The target is protein-L-isoaspartate O-methyltransferase from Actinomycetota.

Target sequence: MTEQLEARVEEAIAASPRRDFLPEKVKDRADEDRPLPIPRNQTNSQPTTVRDMLYLLDVPEGAKVLDVGSGSAWTTAILAHLTGPEGSVLGLEIEPELVEFGRANLAKVDRPWARVQQAVKGKLGHASEGPFDRILVSAGSRKLPPELVSQLAPGGIMVMPVAGQLWRVTKDENGKATIDRFGQYLFVPLR

Starting minibinder: DDDNDYELYFKGIYKVEGKDAEVQLAYARNVGFYILFLFLDGKIYMYQKNDLDELLKFVKDDIKDFTDDIINKIYDYLKKYL

Computed backbone of the complex, before any changes:
Amino acid sequence: MTEQLEARVEEAIAASPRRDFLPEKVKDRADEDRPLPIPRNQTNSQPTTVRDMLYLLDVPEGAKVLDVGSGSAWTTAILAHLTGPEGSVLGLEIEPELVEFGRANLAKVDRPWARVQQAVKGKLGHASEGPFDRILVSAGSRKLPPELVSQLAPGGIMVMPVAGQLWRVTKDENGKATIDRFGQYLFVPLR
Amino acid sequence: DDDNDYELYFKGIYKVEGKDAEVQLAYARNVGFYILFLFLDGKIYMYQKNDLDELLKFVKDDIKDFTDDIINKIYDYLKKYL
Repeated sequence: MTEQLEARVEEAIAASPRRDFLPEKVKDRADEDRPLPIPRNQTNSQPTTVRDMLYLLDVPEGAKVLDVGSGSAWTTAILAHLTGPEGSVLGLEIEPELVEFGRANLAKVDRPWARVQQAVKGKLGHASEGPFDRILVSAGSRKLPPELVSQLAPGGIMVMPVAGQLWRVTKDENGKATIDRFGQYLFVPLR
Repeated sequence: DDDNDYELYFKGIYKVEGKDAEVQLAYARNVGFYILFLFLDGKIYMYQKNDLDELLKFVKDDIKDFTDDIINKIYDYLKKYL
């Protein structure tokens, strides 16, 4: 992890103020380093956890990015800053209320290369829009889903909570994935 | 619980690069992928293909010690599923 990557991530977070992605009830708590509630019993993730995920994900300018479990769209906005306008970010959210919440939040920033769509139940990712250079998953699973790995471009990186750890999946040019596991983290279940 | 997980077909321990490696073979029915996980030296590697023969050749080409002997043992085990 380089100091330049950390600086880019901090700049992207600063350009995407957390309070703009929170319900009115909890905006005053935006400075807390904790998960905060959003509709449908979901959370806006803990800032430290978001930093850890983005450091591992290493999003280059111009990247094509998938944001699974976009929720409040805070990570969607941060990712859009990291990619810049030559890249793209597709946020996916299963809950219709959270899709509308995330879209309203995302509209507050001028990043038209990022969008939120409703996920299709029983279908992970969005294969017809893929492959993706980077995939961020903000909900946990017991097992690494092969469906999302198949949507990762050669040379791509996916970061996902699996079995209580952050897994970084790096796909080489031949399609082999290497998995590194980090820390202990708690996330809501991937649906 | 919407289970998009894979079904484990095979699990074995083999010598790879002079170390014990656990090999797991699975099938994700909902997307039609055969998946091989290789647990080696504290790392996890994942290979996947739509075709089992292509998958095993992919692993063999990538891992020197993933020999025809290991492949034959995998096929012998899988006969119990067919």

All structures here are computer models, and all outcomes are predicted from them rather than measured.

Q: Binder I44 pairs backbones with target I179, Y45 rests against target K176 and T178, and D62 forms a salt bridge with that lysine. What do I44V, Y45S and D62K do?

A: They are predicted to destabilize the complex greatly, and no reliable binding arrangement emerges. Smaller strand side chains and a positive charge facing target K176 may both contribute.

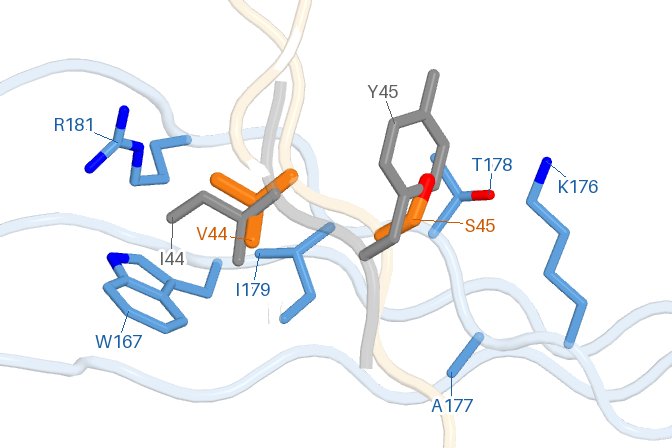
I44V and Y45S near target K176, T178 and I179, with old side chains gray, new ones orange and target residues blue. Each close-up shows one of several predicted models, with close polar atoms joined by dashes; only those that persist from model to model count as bonds in the text.

Q: Binder K43 and D62 form salt bridges with target D180 and K176, M46 touches target P146 and V149, and Q48 hydrogen-bonds to that proline's backbone. What follows from K43Q, M46I, Q48V and D62N?

A: Predicted affinity is much lower. I46 keeps a backbone bond to target A177 but shifts toward I179, while V48 touches target P146 and V149. Losing both salt bridges and the glutamine's hydrogen bond could explain the drop.

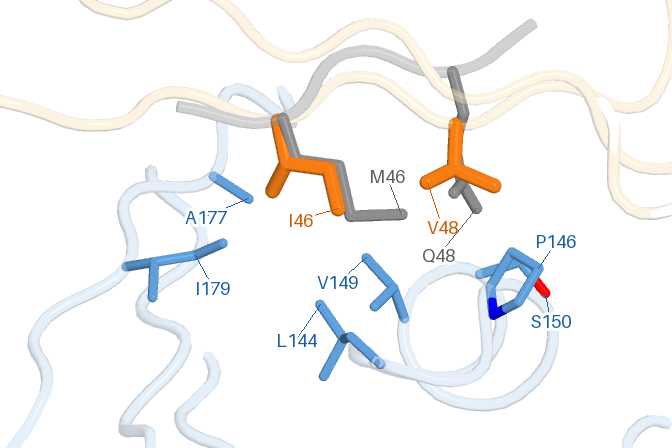
M46I and Q48V beside target P146, V149, A177 and I179.

Q: Binder I35 lies against target P146, and K43 pairs with target D180. How do I35V and K43M fare?

A: This mutant is a poorer predicted binder. V35 still reaches the proline, but M43 cannot form the salt bridge. Either the missing charge or valine's smaller size may be responsible.

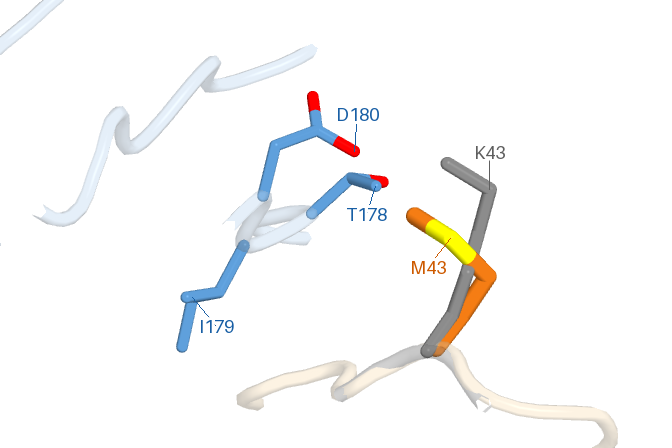
K43M beside target T178, I179 and D180.

Q: Binder N4 grazes target L124, Q48 bonds to the backbone of target P146, and L78 has no lasting target contact. What about N4Y, Q48M and L78V?

A: Predicted affinity is higher, and this becomes the current lead. Y4 lies against target L124, S141 and P145, while M48 spans target P146, V149 and S150. Added nonpolar contact may help, though no single change can be credited.

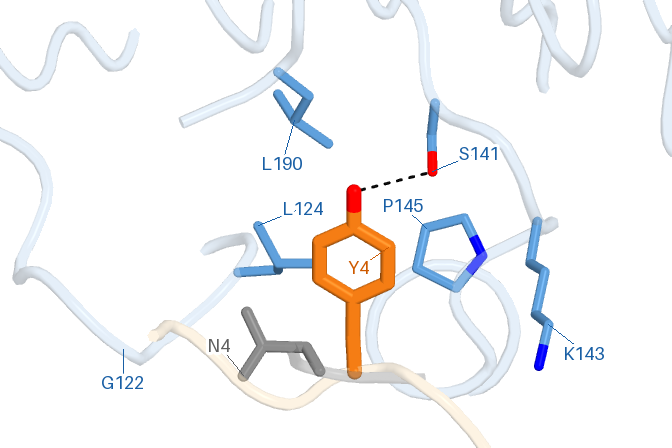
N4Y among target L124, S141 and P145.

Q: Binder Y4 touches target L124, S141 and P145, Y47 hydrogen-bonds to target K176, and loop residues N50 and K64 lack steady contacts. What do Y4N, Y47F, N50K and K64P do?

A: Predicted affinity is about the same, so the current lead stays. N4 loses the tyrosine's contacts, and F47 touches target K176 without the hydrogen bond. Neither the ring at 4 nor the hydroxyl at 47 seems essential.

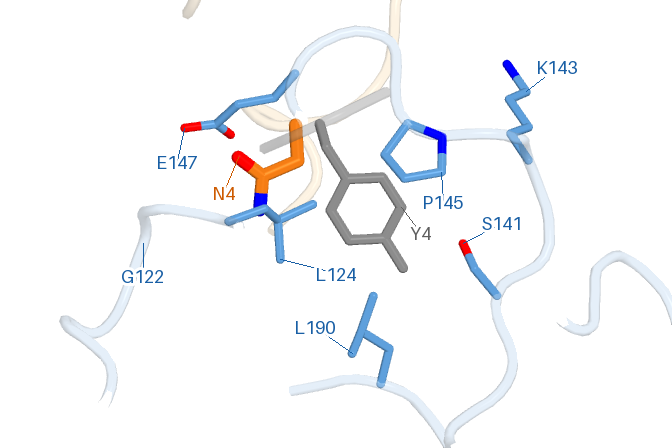
Y4N near target L124, S141 and P145.

Q: What if only Y4N and N50K are made, replacing that same tyrosine by target L124 and the noncontacting asparagine?

A: The complex's predicted stability is essentially unchanged, and neither change is kept. Here N4 hydrogen-bonds to target S141 and the K143 backbone, and binder N30 to target E147. Polar contacts may substitute for the ring's packing.

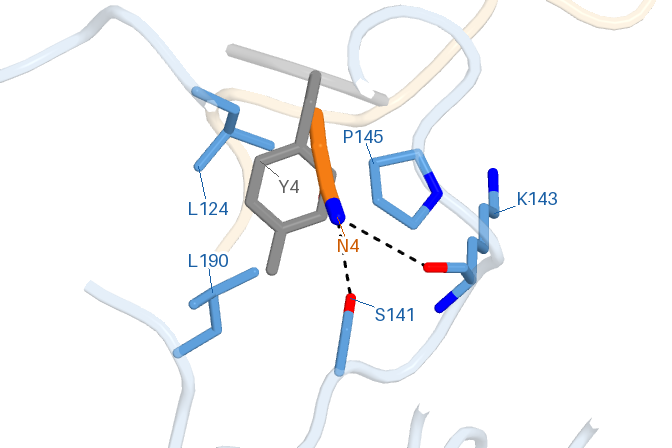
Y4N beside target S141, K143 and P145.

Q: Binder Y47 bonds to target K176, helix residue F58 covers target N174, G175 and K176, and K79 has no steady target partner. How do Y47F, F58L and K79R fare?

A: They are predicted to destabilize the complex. F47 keeps its packing, but L58 only brushes target N174. Since Y47F was tolerated earlier, losing the broad ring at 58 is the likelier cause.

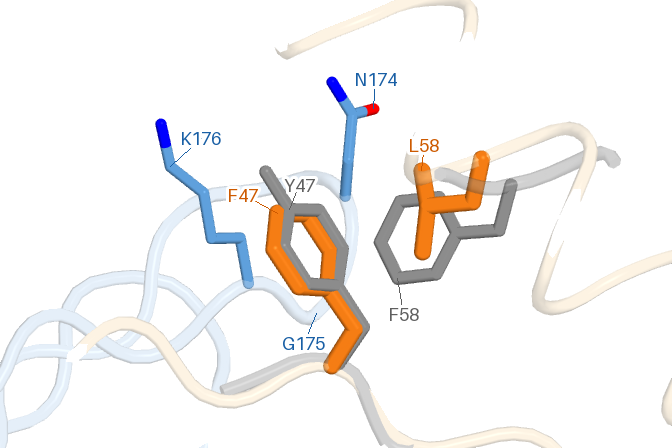
F58L and Y47F beside target N174, G175 and K176.

Q: Binder N30 lightly contacts target E147, and K43 pairs with target D180. What comes of N30H and K43I?

A: This is a comparable predicted binder, and the current lead stands. The salt bridge goes, but H30 hydrogen-bonds to target E147 and the binder's G42 backbone to target R181. The bridge appears dispensable, or at least replaceable.

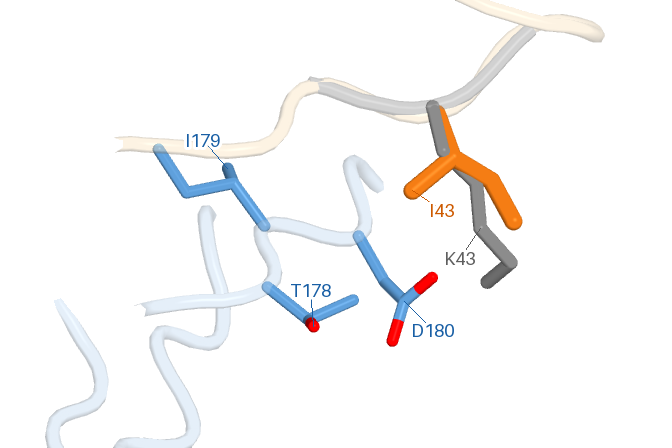
K43I beside target T178, I179 and D180.

Q: Binder Y4 rests on target L124, N30 skims target E147, and Y45 and Y47 both contact target K176. What happens with Y4I, N30L, Y45I and Y47Q?

A: Predicted affinity is far lower, and the binder cannot be placed reliably. Removing both aromatic rings from around target K176 is a plausible cause.

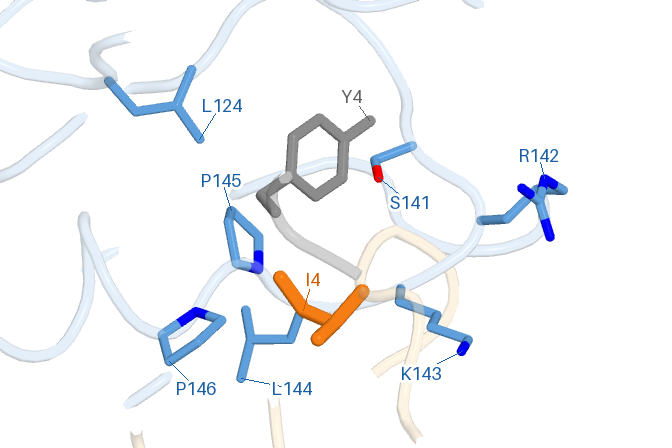
Y4I, overlaid on the earlier design's pose, near target L124, S141 and P145.

Q: Binder F58 covers target N174, G175 and K176, while K73 makes no lasting contact. What do F58W and K73E bring?

A: They are predicted to stabilize the complex, and both join the current lead. W58 covers the same residues, binder A28 gains contact with target P146, and E73 stays off the interface. The larger ring may fit this target surface better, though its effect is not isolated.

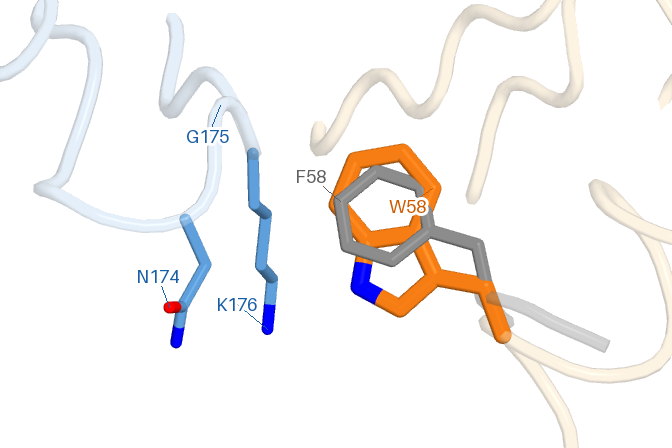
F58W against target N174, G175 and K176.

Q: Binder Y4 now only grazes target K143, I44 nestles against target W167, I179 and R181, and D62 pairs with target K176. What about Y4E, I44T and D62E?

A: The mutant is a poorer predicted binder. E62 keeps the salt bridge, and T44 keeps its backbone pairing and bonds to target R181, but leaves W167. Binder Y45's packing and Y47's hydrogen bond with target K176 also disappear. The new polar bond probably does not repay these losses.

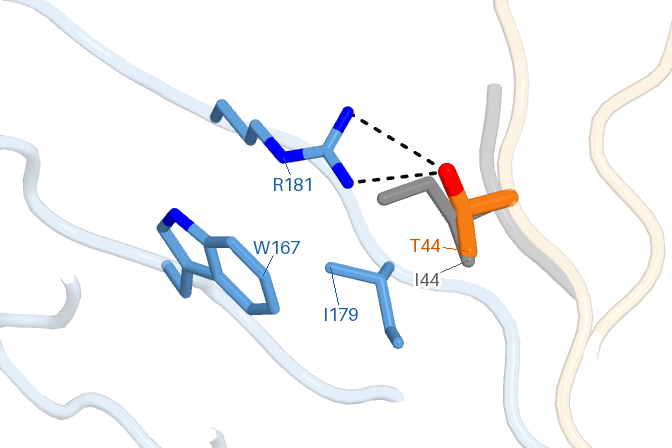
I44T beside target W167, I179 and R181.

Q: Binder Y45 and Y47 lie against target K176, while D3 has no steady contact. What follows from D3N, Y45W and Y47E?

A: They are predicted to destabilize the complex severely, leaving no trustworthy model of the contacts. Tryptophan may be too bulky at 45, or glutamate may poorly replace the ring at 47 despite the nearby positive charge.

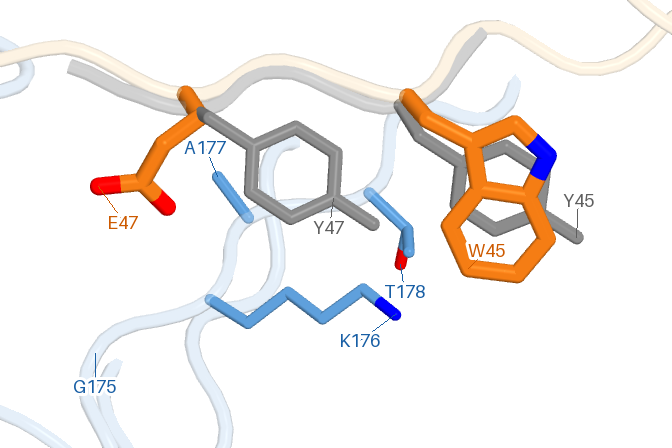
Y45W and Y47E near target K176 and T178.

Q: Binder Y6 touches target K143 and P146, Y47 bonds to target K176, M48 spans target P146, V149 and S150, and K79 lacks a steady contact. How do Y6F, Y47F, M48L and K79R fare?

A: Predicted affinity is much lower. F6 keeps its contacts, but F47 lacks the hydrogen bond, L48 misses target V149, and binder I44 leaves target W167. Small losses may add up, though they do not clearly explain so large a drop.

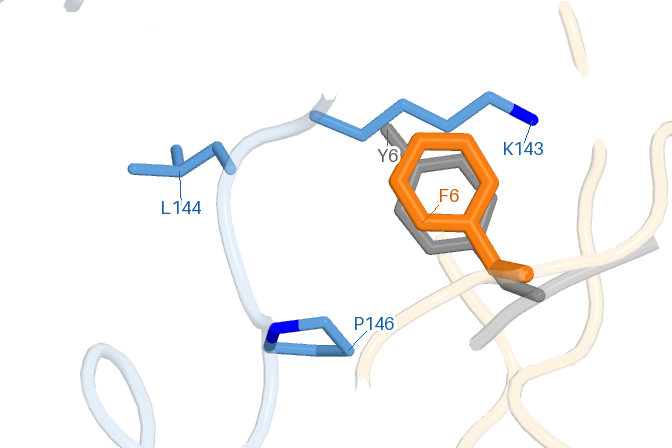
Y6F beside target K143, L144 and P146.

Q: Binder M48 lies across target P146, V149 and S150, W58 covers target N174 to K176, and K11 is off the interface. What do K11F, M48E and W58F do?

A: They make a far poorer predicted binder. E48 and F58 keep the same neighbors, but several contacts elsewhere go, including binder Y47's bond to target K176. Placing a charge against proline and valine may be costly, as may shrinking the ring at 58.

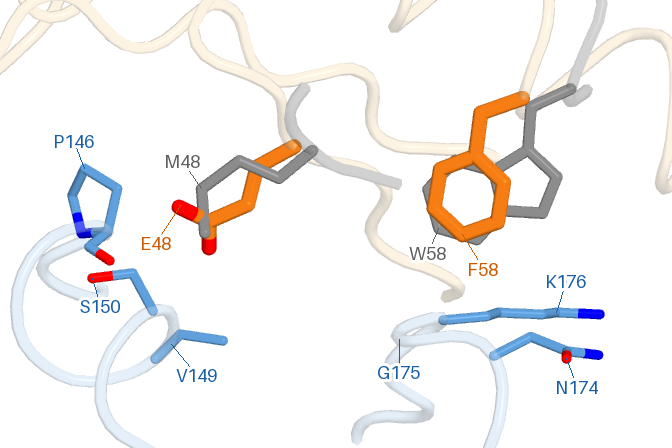
M48E and W58F with target P146, V149, S150 and N174 to K176.

Q: Binder D2 brushes target L190 and R191, M46 touches target V149 and pairs backbones with A177, and Y47 bonds to target K176. What happens with D2F, M46I and Y47Q?

A: Predicted affinity falls sharply, although F2 gains contact with target G122, K123 and L124. I46 again trades target V149 for I179, and Q47 loses the hydrogen bond. Branched isoleucine may lack methionine's reach, and the missing ring at 47 may also matter.

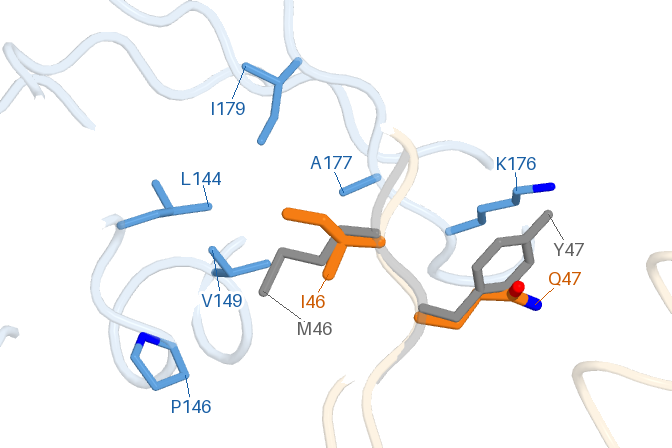
M46I and Y47Q near target V149, K176, A177 and I179.

Q: In the current lead, none of D5, G12, R29 and L36 steadily contacts the target. What comes of D5G, G12K, R29E and L36V?

A: This mutant is a better predicted binder and becomes the current lead. G5 only skims target K143 and P146, and the others remain off the interface, so contacts do not explain the gain. An effect on the binder's own shape is possible.

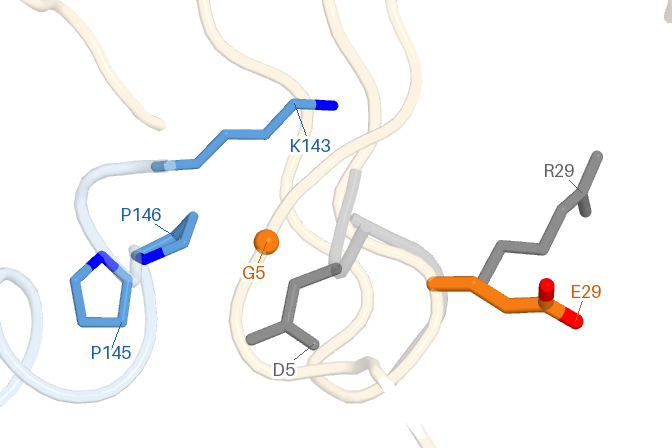
D5G and R29E with target K143, P145 and P146.

Q: Binder Y6 hydrogen-bonds through its backbone to target K143, and both Y6 and I35 rest on target P146. What about Y6I and I35R?

A: They are predicted to destabilize the complex. I6 keeps the packing but loses the bond, while R35 bonds to the backbone of target L144. Binder M46 also leaves target P146. The lost bond or a charge beside the proline may outweigh the additions.

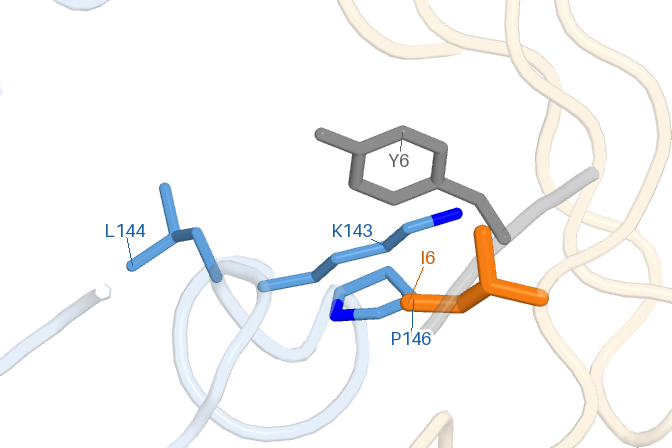
Y6I beside target K143, L144 and P146.

Q: Binder Y4 now touches target L124 and bonds to the R191 backbone, while M48 spans target P146, V149 and S150. How do Y4N and M48N fare?

A: Predicted affinity holds roughly level, and the current lead stays. Both asparagines make only glancing contact, while binder F33 gains contact with target P146. The contacts do not readily explain this tolerance, but neither large side chain seems indispensable here.

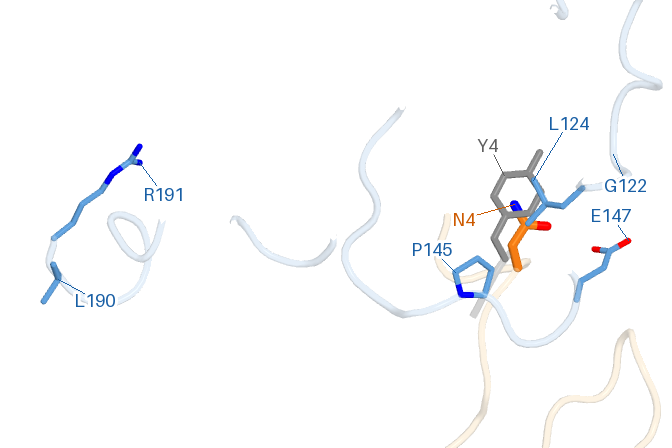
Y4N near target L124, P145 and R191.

The best design overall carries N4Y, D5G, G12K, R29E, L36V, Q48M, F58W, K73E and L78V, and its predicted affinity is far higher than the starting design's.

Final minibinder: DDDYGYELYFKKIYKVEGKDAEVQLAYAENVGFYIVFLFLDGKIYMYMKNDLDELLKWVKDDIKDFTDDIINEIYDYVKKYL

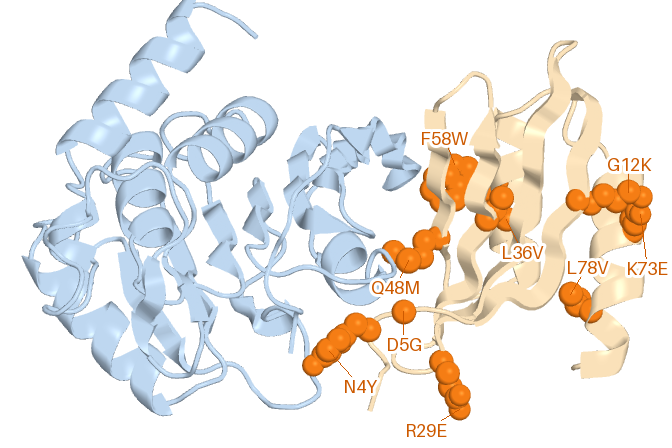
The final complex, with the target pale blue, the binder pale orange and side chains that differ from the start as orange spheres.

The predictions favor a binder strand that pairs backbones with target I179 and A177 through positions 44 and 46. Nonpolar side chains suit both: isoleucine at 44 against target W167, I179 and R181, and methionine at 46 reaching target P146 and V149. Around target K176, they favor tyrosine at 45, an aromatic ring at 47, a large ring such as tryptophan at 58, and an acidic residue at 62. Rings can cover the lysine's hydrocarbon stem while the acid meets its charge. Around target P146, they favor keeping binder Y6 and I35.

Binder positions 4 and 43 appear more forgiving. Position 48 accepts methionine or asparagine, although mutants with valine, leucine or glutamate there are much poorer predicted binders. The predictions also disfavor mutants that replace Y6 or Y45, remove the ring at 47 or 58, shrink I44, put isoleucine at 46, or remove the negative charge at 62. Because every mutant combines changes, each of these preferences remains an inference.